A serine at the start of a helix, between an aspartate and a leucine, marks the site on the Burkholderiaceae protein BapB that this nanobody (VHH) is modelled to bind. Leucines, an isoleucine and a proline lie nearby, bordered by acidic loops.

Target sequence: MQVDKTPDDTAAIEPARKLIAQLLCMPEARVSADQRLLDELAMDSLEILELSIKLEERWGITLDETILPRLETVRDVAVLIGQYM

Starting nanobody: QVQLVESGGGLVQAGGSLTLSCVASGRTRSIGVMGWFRQAPGKEREFVAAISSLGGSTNYADSVKGRFTISRDDAKNTVYLQMNSLKPEETAVYYCAASPFFFGLSNEGLYRYWGQGTQVTVSS

This is the structural model for those sequences.
Amino acid sequence: MQVDKTPDDTAAIEPARKLIAQLLCMPEARVSADQRLLDELAMDSLEILELSIKLEERWGITLDETILPRLETVRDVAVLIGQYM
Amino acid sequence: QVQLVESGGGLVQAGGSLTLSCVASGRTRSIGVMGWFRQAPGKEREFVAAISSLGGSTNYADSVKGRFTISRDDAKNTVYLQMNSLKPEETAVYYCAASPFFFGLSNEGLYRYWGQGTQVTVSS
């Protein structure tokens, strides 16, 4: 049963949560779609760099200075991933 | 969660030198790049210099290359801007800024944390 009406958002929320949880060395249950990457999950600069590397490795996503600042929440990462799936 | 405090501003004669300091505190692991911007009265804020915490790579505005040097003391979480051969047109408020990103060093829009600014006045 789909809970989310946005197909790209629904399909990529779990991959985004999993990736970010792995980067932060925490259980996936501790990462929710609405959490802010910098303010709430407290990602540091190296974790942000590793996020960009993993997104390129897994989905061919190239983050640049126009895209990366717009990724404020876990859901924003999921939306981006969904565009490349 | 990052605070930046500038110091070292003041009055200096044209051709003189001045060193600005910026001390970072709080969640300094959030800092990928630290840099300096300046804003003269009636003008837009502009990039001056930046230094990456990863490998120490630097970037300078063309107008200051060869005269200004940015450096970092990791133990003190402090960045310095050594300004030599100062010109009257470099009179401005100088802002320390920090970015969580390791690229776009001259892109003001990537800097998330800002100091209050320190005045530099270069008299002719």

Residues are numbered sequentially along each chain, not by an antibody scheme. All structures here are computed, and every effect on binding reflects a model's assessment of the interface rather than a measurement.

The serine is the target's S45. The binder's CDR1 hydrogen-bonds to it, while CDR3 spreads across the target's L38, L46, I48, L49, L68 and P69 and reaches the acidic pair D64 and E65. Each candidate makes one or two replacements in the template, which is the best binder design at that point.

In P100V+L110F, both replacements fall in CDR3, where P100 rests against the target's L38 and L110 against its E65 and P69. The pair appears to impair predicted binding severely. The model cannot place the candidate reliably, so lost proline rigidity and the bulk of phenylalanine are both possible causes.

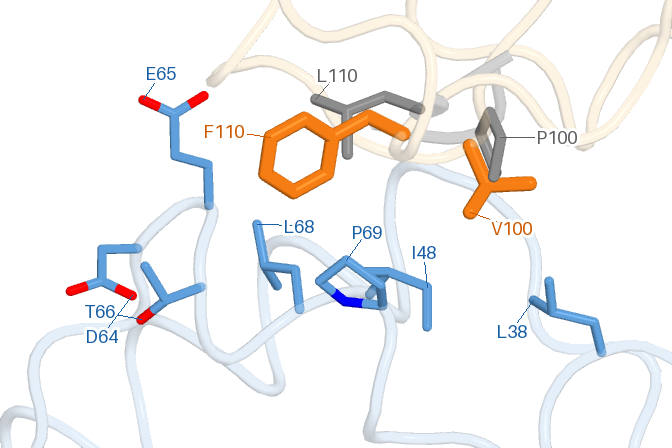
P100V+L110F, with old side chains in gray, new ones in orange and target residues, including L38, E65 and P69, in blue. Each close-up shows one of several predicted models, with close polar atoms joined by dashes; the discussion ignores those that don't recur across predictions.

L110M changes only the leucine beside the target's E65 and P69. Predicted affinity, with the template as reference, is maintained. Methionine keeps both contacts and also reaches the target's L68, suggesting that a flexible hydrophobic chain serves about as well as a branched one. The template keeps its leucine.

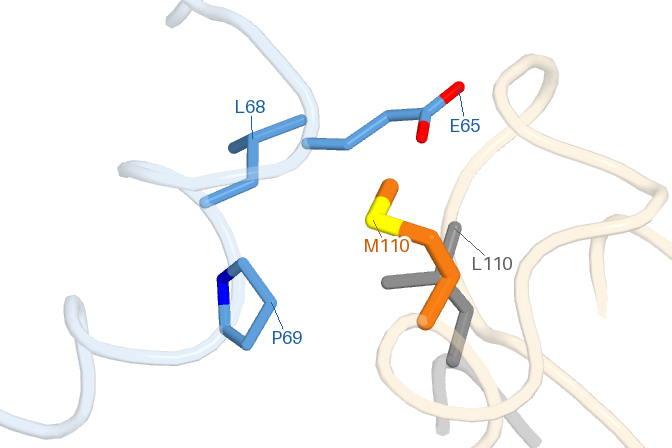
L110M beside the target's E65, L68 and P69.

F102D replaces the CDR3 ring that lies on the target's S45, L46 and L49. It renders the binder far less potent in the prediction, and no dependable complex emerges. Aspartate probably fails because it offers a charge, and little nonpolar surface, to a pair of leucines.

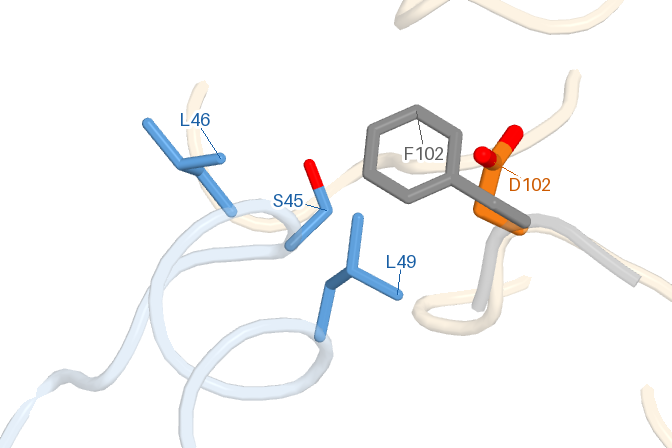
F102D with the target's S45, L46 and L49.

R27V shortens a CDR1 arginine that leans on the target's A42. The computed outcome for engagement of the target is a large loss, with the binding mode left uncertain. One small contact hardly explains this, though the arginine's reach or its charge near an acidic surface may matter.

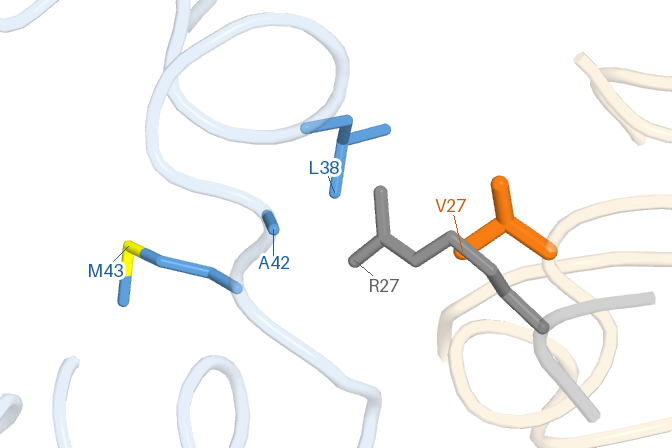
R27V near the target's L38, A42 and M43.

F101Y adds a hydroxyl to the CDR3 ring that sits against the target's I48 and L68. Predicted binding is better than that of the template. Tyrosine touches the same two residues, so the ring's packing survives, but the contacts do not show what the hydroxyl contributes. This candidate becomes the template.

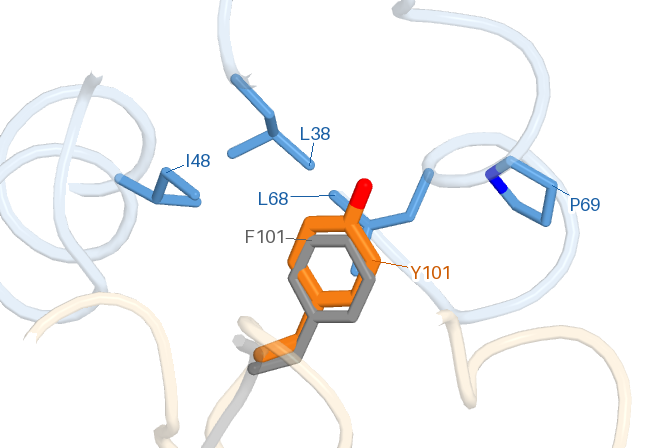
F101Y among the target's L38, I48, L68 and P69.

P100Y puts a large aromatic residue in place of the proline that meets the target's L38. As a result, predicted affinity falls sharply, and the model settles on no trustworthy arrangement. Given the earlier candidate containing valine here, proline may be needed to shape the loop that presents the next three side chains.

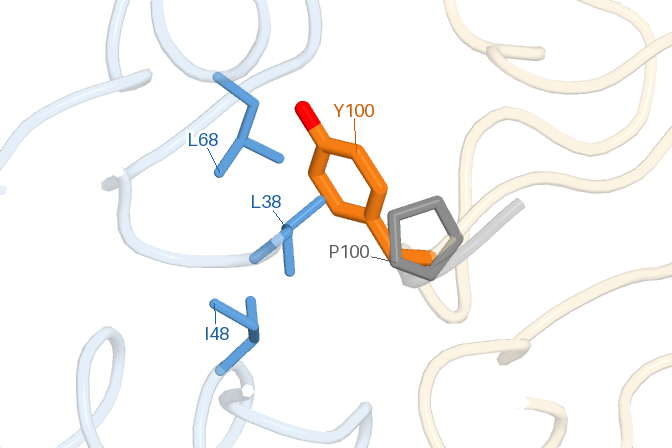
P100Y with the target's L38, I48 and L68.

R29Y+G104N alters both loops. In the template, R29 forms a salt bridge with the target's D44 and backbone hydrogen bonds with S45, while G104 only grazes E65. The combination appears to impair predicted binding greatly. With no credible complex to inspect, the effect cannot be divided between the two replacements.

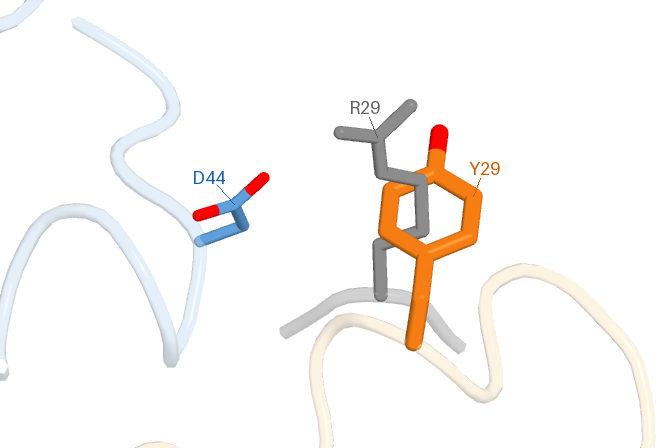
The R29Y replacement of this pair, beside the target's D44.

I31Y enlarges a CDR1 residue whose backbone hydrogen-bonds to the target's S45. Modelled affinity decreases steeply relative to the template. Tyrosine loses that bond and scarcely meets the serine, and a new contact between the binder's P100 and the target's I48 does not compensate. The large ring may disturb how CDR1 sits.

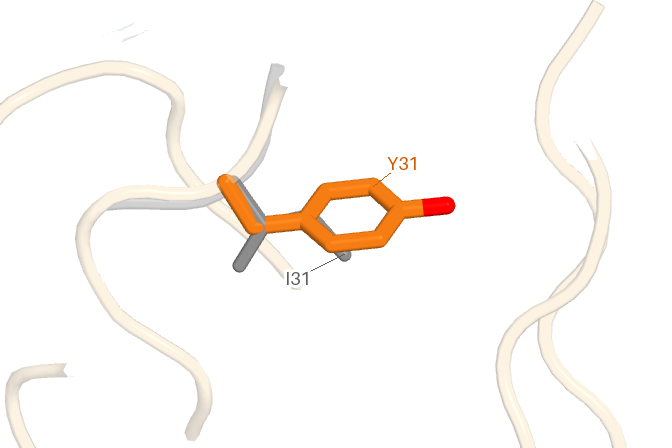
I31Y, with no target residue close enough to be drawn.

R29K keeps the positive charge at the position that pairs with the target's D44 and bonds to S45. It leaves the binder neither more nor less potent in the model, and the template stands. Lysine gives up the D44 contacts but retains both backbone bonds to S45, which suggests that the salt bridge is dispensable.

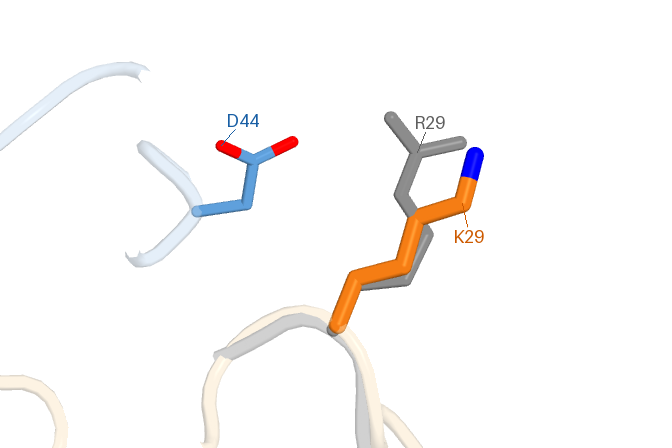
R29K beside the target's D44.

R27K+F102L makes conservative changes to the arginine on the target's A42 and the ring on its S45, L46 and L49. The predicted outcome is a loss. Leucine keeps all three of the ring's partners, and the binder's L54 now touches the target's L46, but lysine finds no stable partner. The binder's R29 and I31 also lose their hydrogen bonds to S45. A loosened CDR1 is a plausible cause, and either replacement could be responsible.

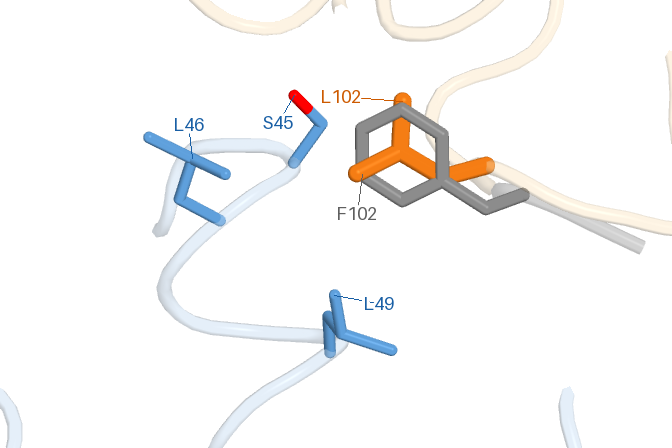
The F102L replacement of this pair, with the target's S45, L46 and L49.

F103I exchanges a CDR3 ring, which in the template contacts the target's L63, D64 and L68, for a branched aliphatic chain. Predicted binding is far better than that of the template. Isoleucine keeps D64 and L68 and trades L63 for E65. A more compact hydrophobic group probably fits better between the target's leucine and its acidic loop. The template now carries F101Y+F103I.

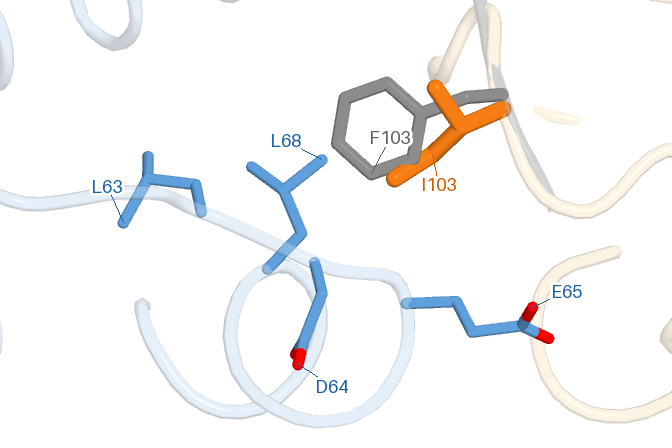
F103I among the target's L63, D64, E65 and L68.

L110N substitutes a polar amide for the leucine, which now lies against the target's E65 alone. As a result, computed affinity drops a long way. Asparagine makes only glancing contact with E65 and P69. Since methionine is tolerated, this position seems to need a nonpolar chain able to lie along the target's surface.

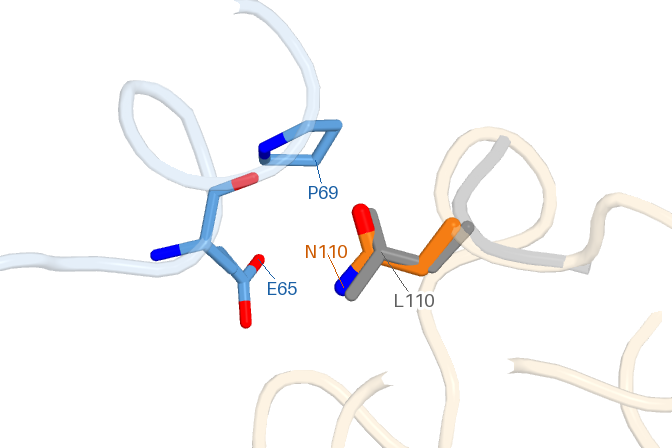
L110N near the target's E65 and P69.

I103R brings a positive charge to the position touching the target's D64, E65 and L68. It appears to impair predicted binding heavily, and the model offers no convincing complex. Despite the two acids nearby, the spot probably acts as a small hydrophobic seat that a long, charged side chain fits poorly.

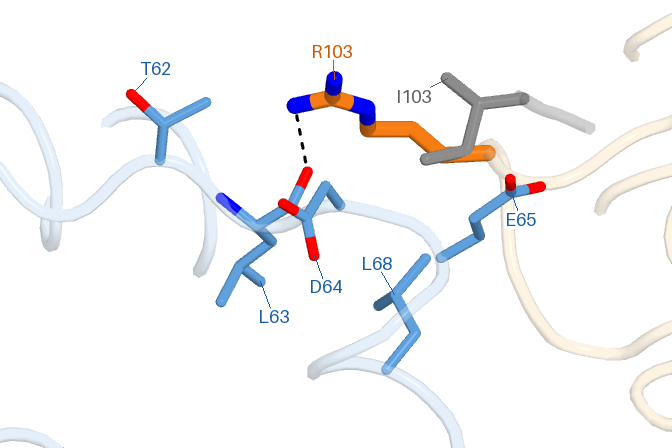
I103R with the target's L63, D64, E65 and L68.

R29K+G104Y changes the arginine next to the target's D44 and S45 and the glycine that skims E65. Predicted affinity decreases greatly against the template. Lysine again keeps the S45 bonds and leaves D44. Tyrosine settles on the target's D64 and E65, while the binder's I103 loses both. R29K alone is neutral in an earlier template, so displacement of I103 by the tyrosine is the likelier cause.

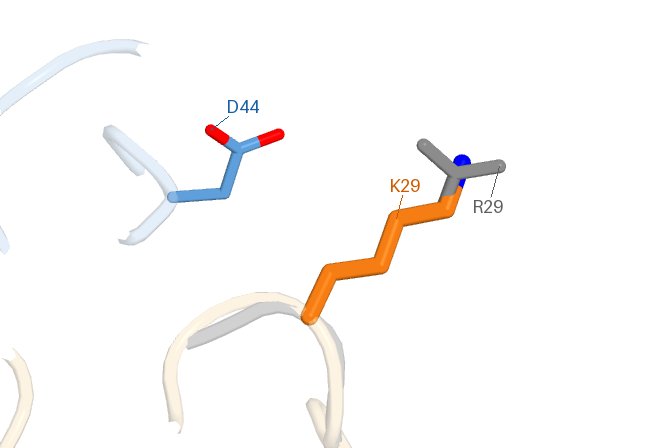
The R29K replacement of this pair, near the target's D44.

R29H places an imidazole where arginine contacts the target's D44 and bonds through its backbone to S45. It renders the binder less potent in the prediction. The S45 bonds persist and the D44 contact disappears. Lysine shows the same pattern without a penalty, so the contacts do not explain the difference.

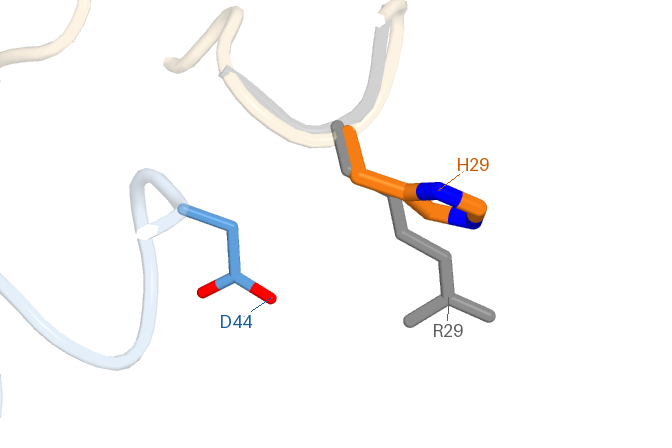
R29H beside the target's D44.

I31T+L110M changes the isoleucine whose backbone bonds to the target's S45 and the leucine on its E65. The modelled outcome for engagement is an improvement. Threonine itself hardly touches S45, but the backbones of the binder's G32 and P100 now bond to that serine, and the binder's S30 bonds to the backbone of the target's M43. Methionine covers the target's E65 and P69.

The smaller threonine may let CDR1 settle into this richer network. However, it is never tested alone, and L110M is neutral only as tested in the starting design, so the gain belongs to the pair. Both replacements join the template.

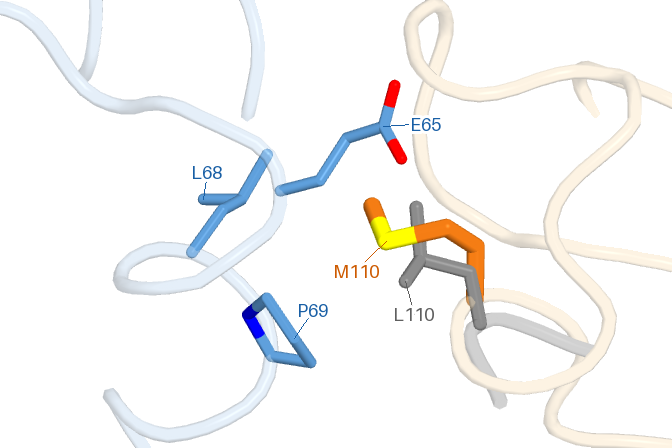
The L110M replacement of this pair, with the target's E65, L68 and P69.

R29A cuts back to a methyl group the arginine that, in this template, forms a salt bridge with the target's D44 and backbone bonds with S45. Predicted binding is on par with that of the template, which keeps its arginine. Alanine still touches D44 and preserves both S45 bonds, further evidence that the backbone matters more here than the charge.

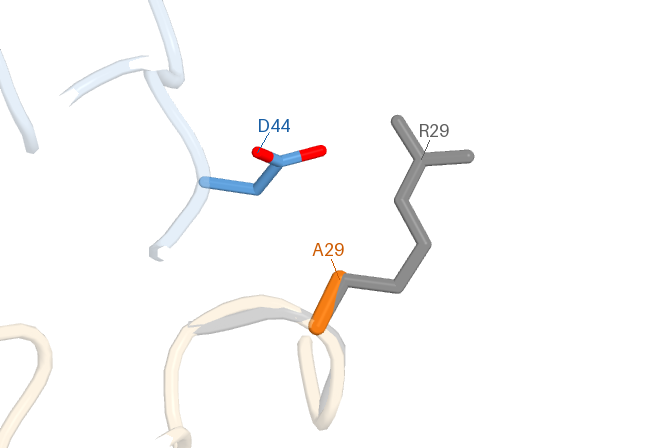
R29A beside the target's D44.

Y101H puts a smaller, more polar ring where tyrosine now spans the target's I48, L68 and P69. As a result, predicted affinity decreases sharply, and the binder's placement becomes unreliable. Phenylalanine and tyrosine both fit here, so this hydrophobic patch probably needs the broader nonpolar face of a six-membered ring.

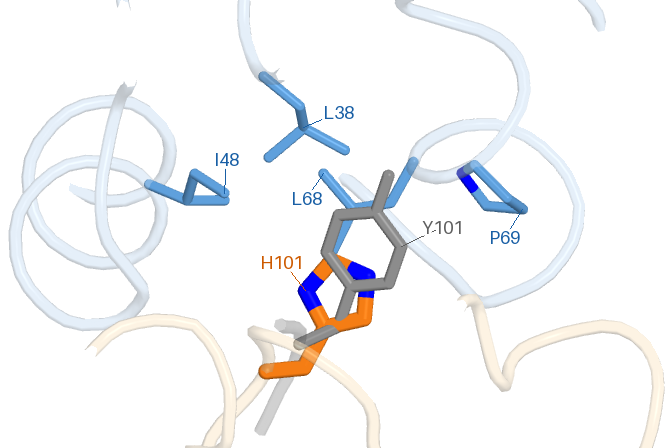
Y101H laid onto the template's pose, with the target's L38, I48, L68 and P69.

G104L adds a hydrophobic side chain to the glycine that just brushes the target's E65. It appears to impair predicted binding severely. Leucine makes no lasting target contact. The binder's L105 gains a contact with the target's E65, and its R112 a salt bridge to D39, but S30 loses M43, Y101 loses P69 and I103 loses E65. All three candidates that replace this glycine fare badly, suggesting that the loop needs its small size or backbone freedom.

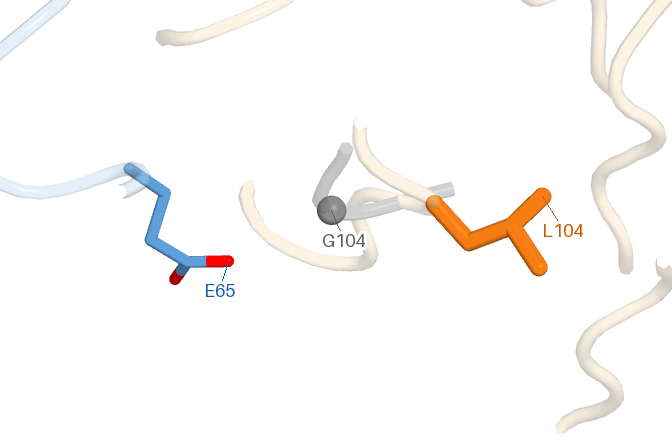
G104L near the target's E65.

The best design overall is I31T+F101Y+F103I+L110M. Its predicted binding is far better than that of the starting nanobody, and its interface is modelled with confidence.

Final sequence: QVQLVESGGGLVQAGGSLTLSCVASGRTRSTGVMGWFRQAPGKEREFVAAISSLGGSTNYADSVKGRFTISRDDAKNTVYLQMNSLKPEETAVYYCAASPYFIGLSNEGMYRYWGQGTQVTVSS

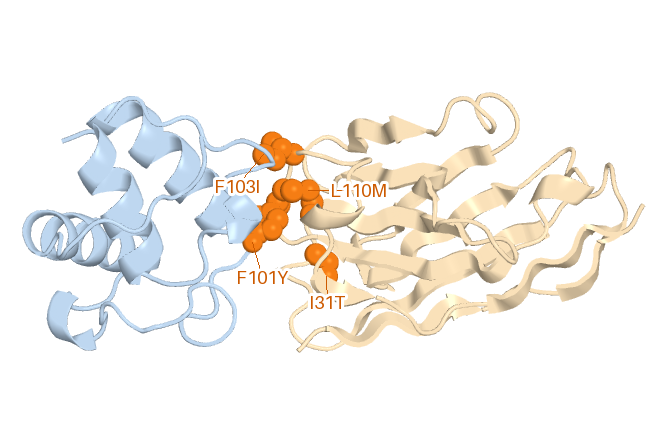
The whole final complex, with the target in pale blue, the binder in pale orange and the side chains that differ from the start as orange spheres.

For this target, the predictions favor a hydrophobic CDR3 with closely matched side chains. That means proline at 100 against the target's L38, tyrosine at 101 over I48, L68 and P69, phenylalanine at 102 on S45, L46 and L49, and compact isoleucine at 103 between L68 and the acidic loop. Glycine is preferred at 104, and methionine or leucine at 110 beside the target's E65. The binder's N107 and R112 hydrogen-bond to the target's E65 and the backbone of P69, although neither is varied.

Around the target's S45, the predictions favor backbone hydrogen bonds, supplied by binder positions 29, 32 and 100. Arginine is best retained at 27, next to the target's A42, and threonine at 31 does well in company with M110. Position 29 accepts arginine, lysine or alanine, so its salt bridge looks optional.

The predictions disfavor charge at 102 or 103, even with target acids close by, as well as histidine at 29 or 101, asparagine at 110, tyrosine at 31 or 100, and added bulk at 104.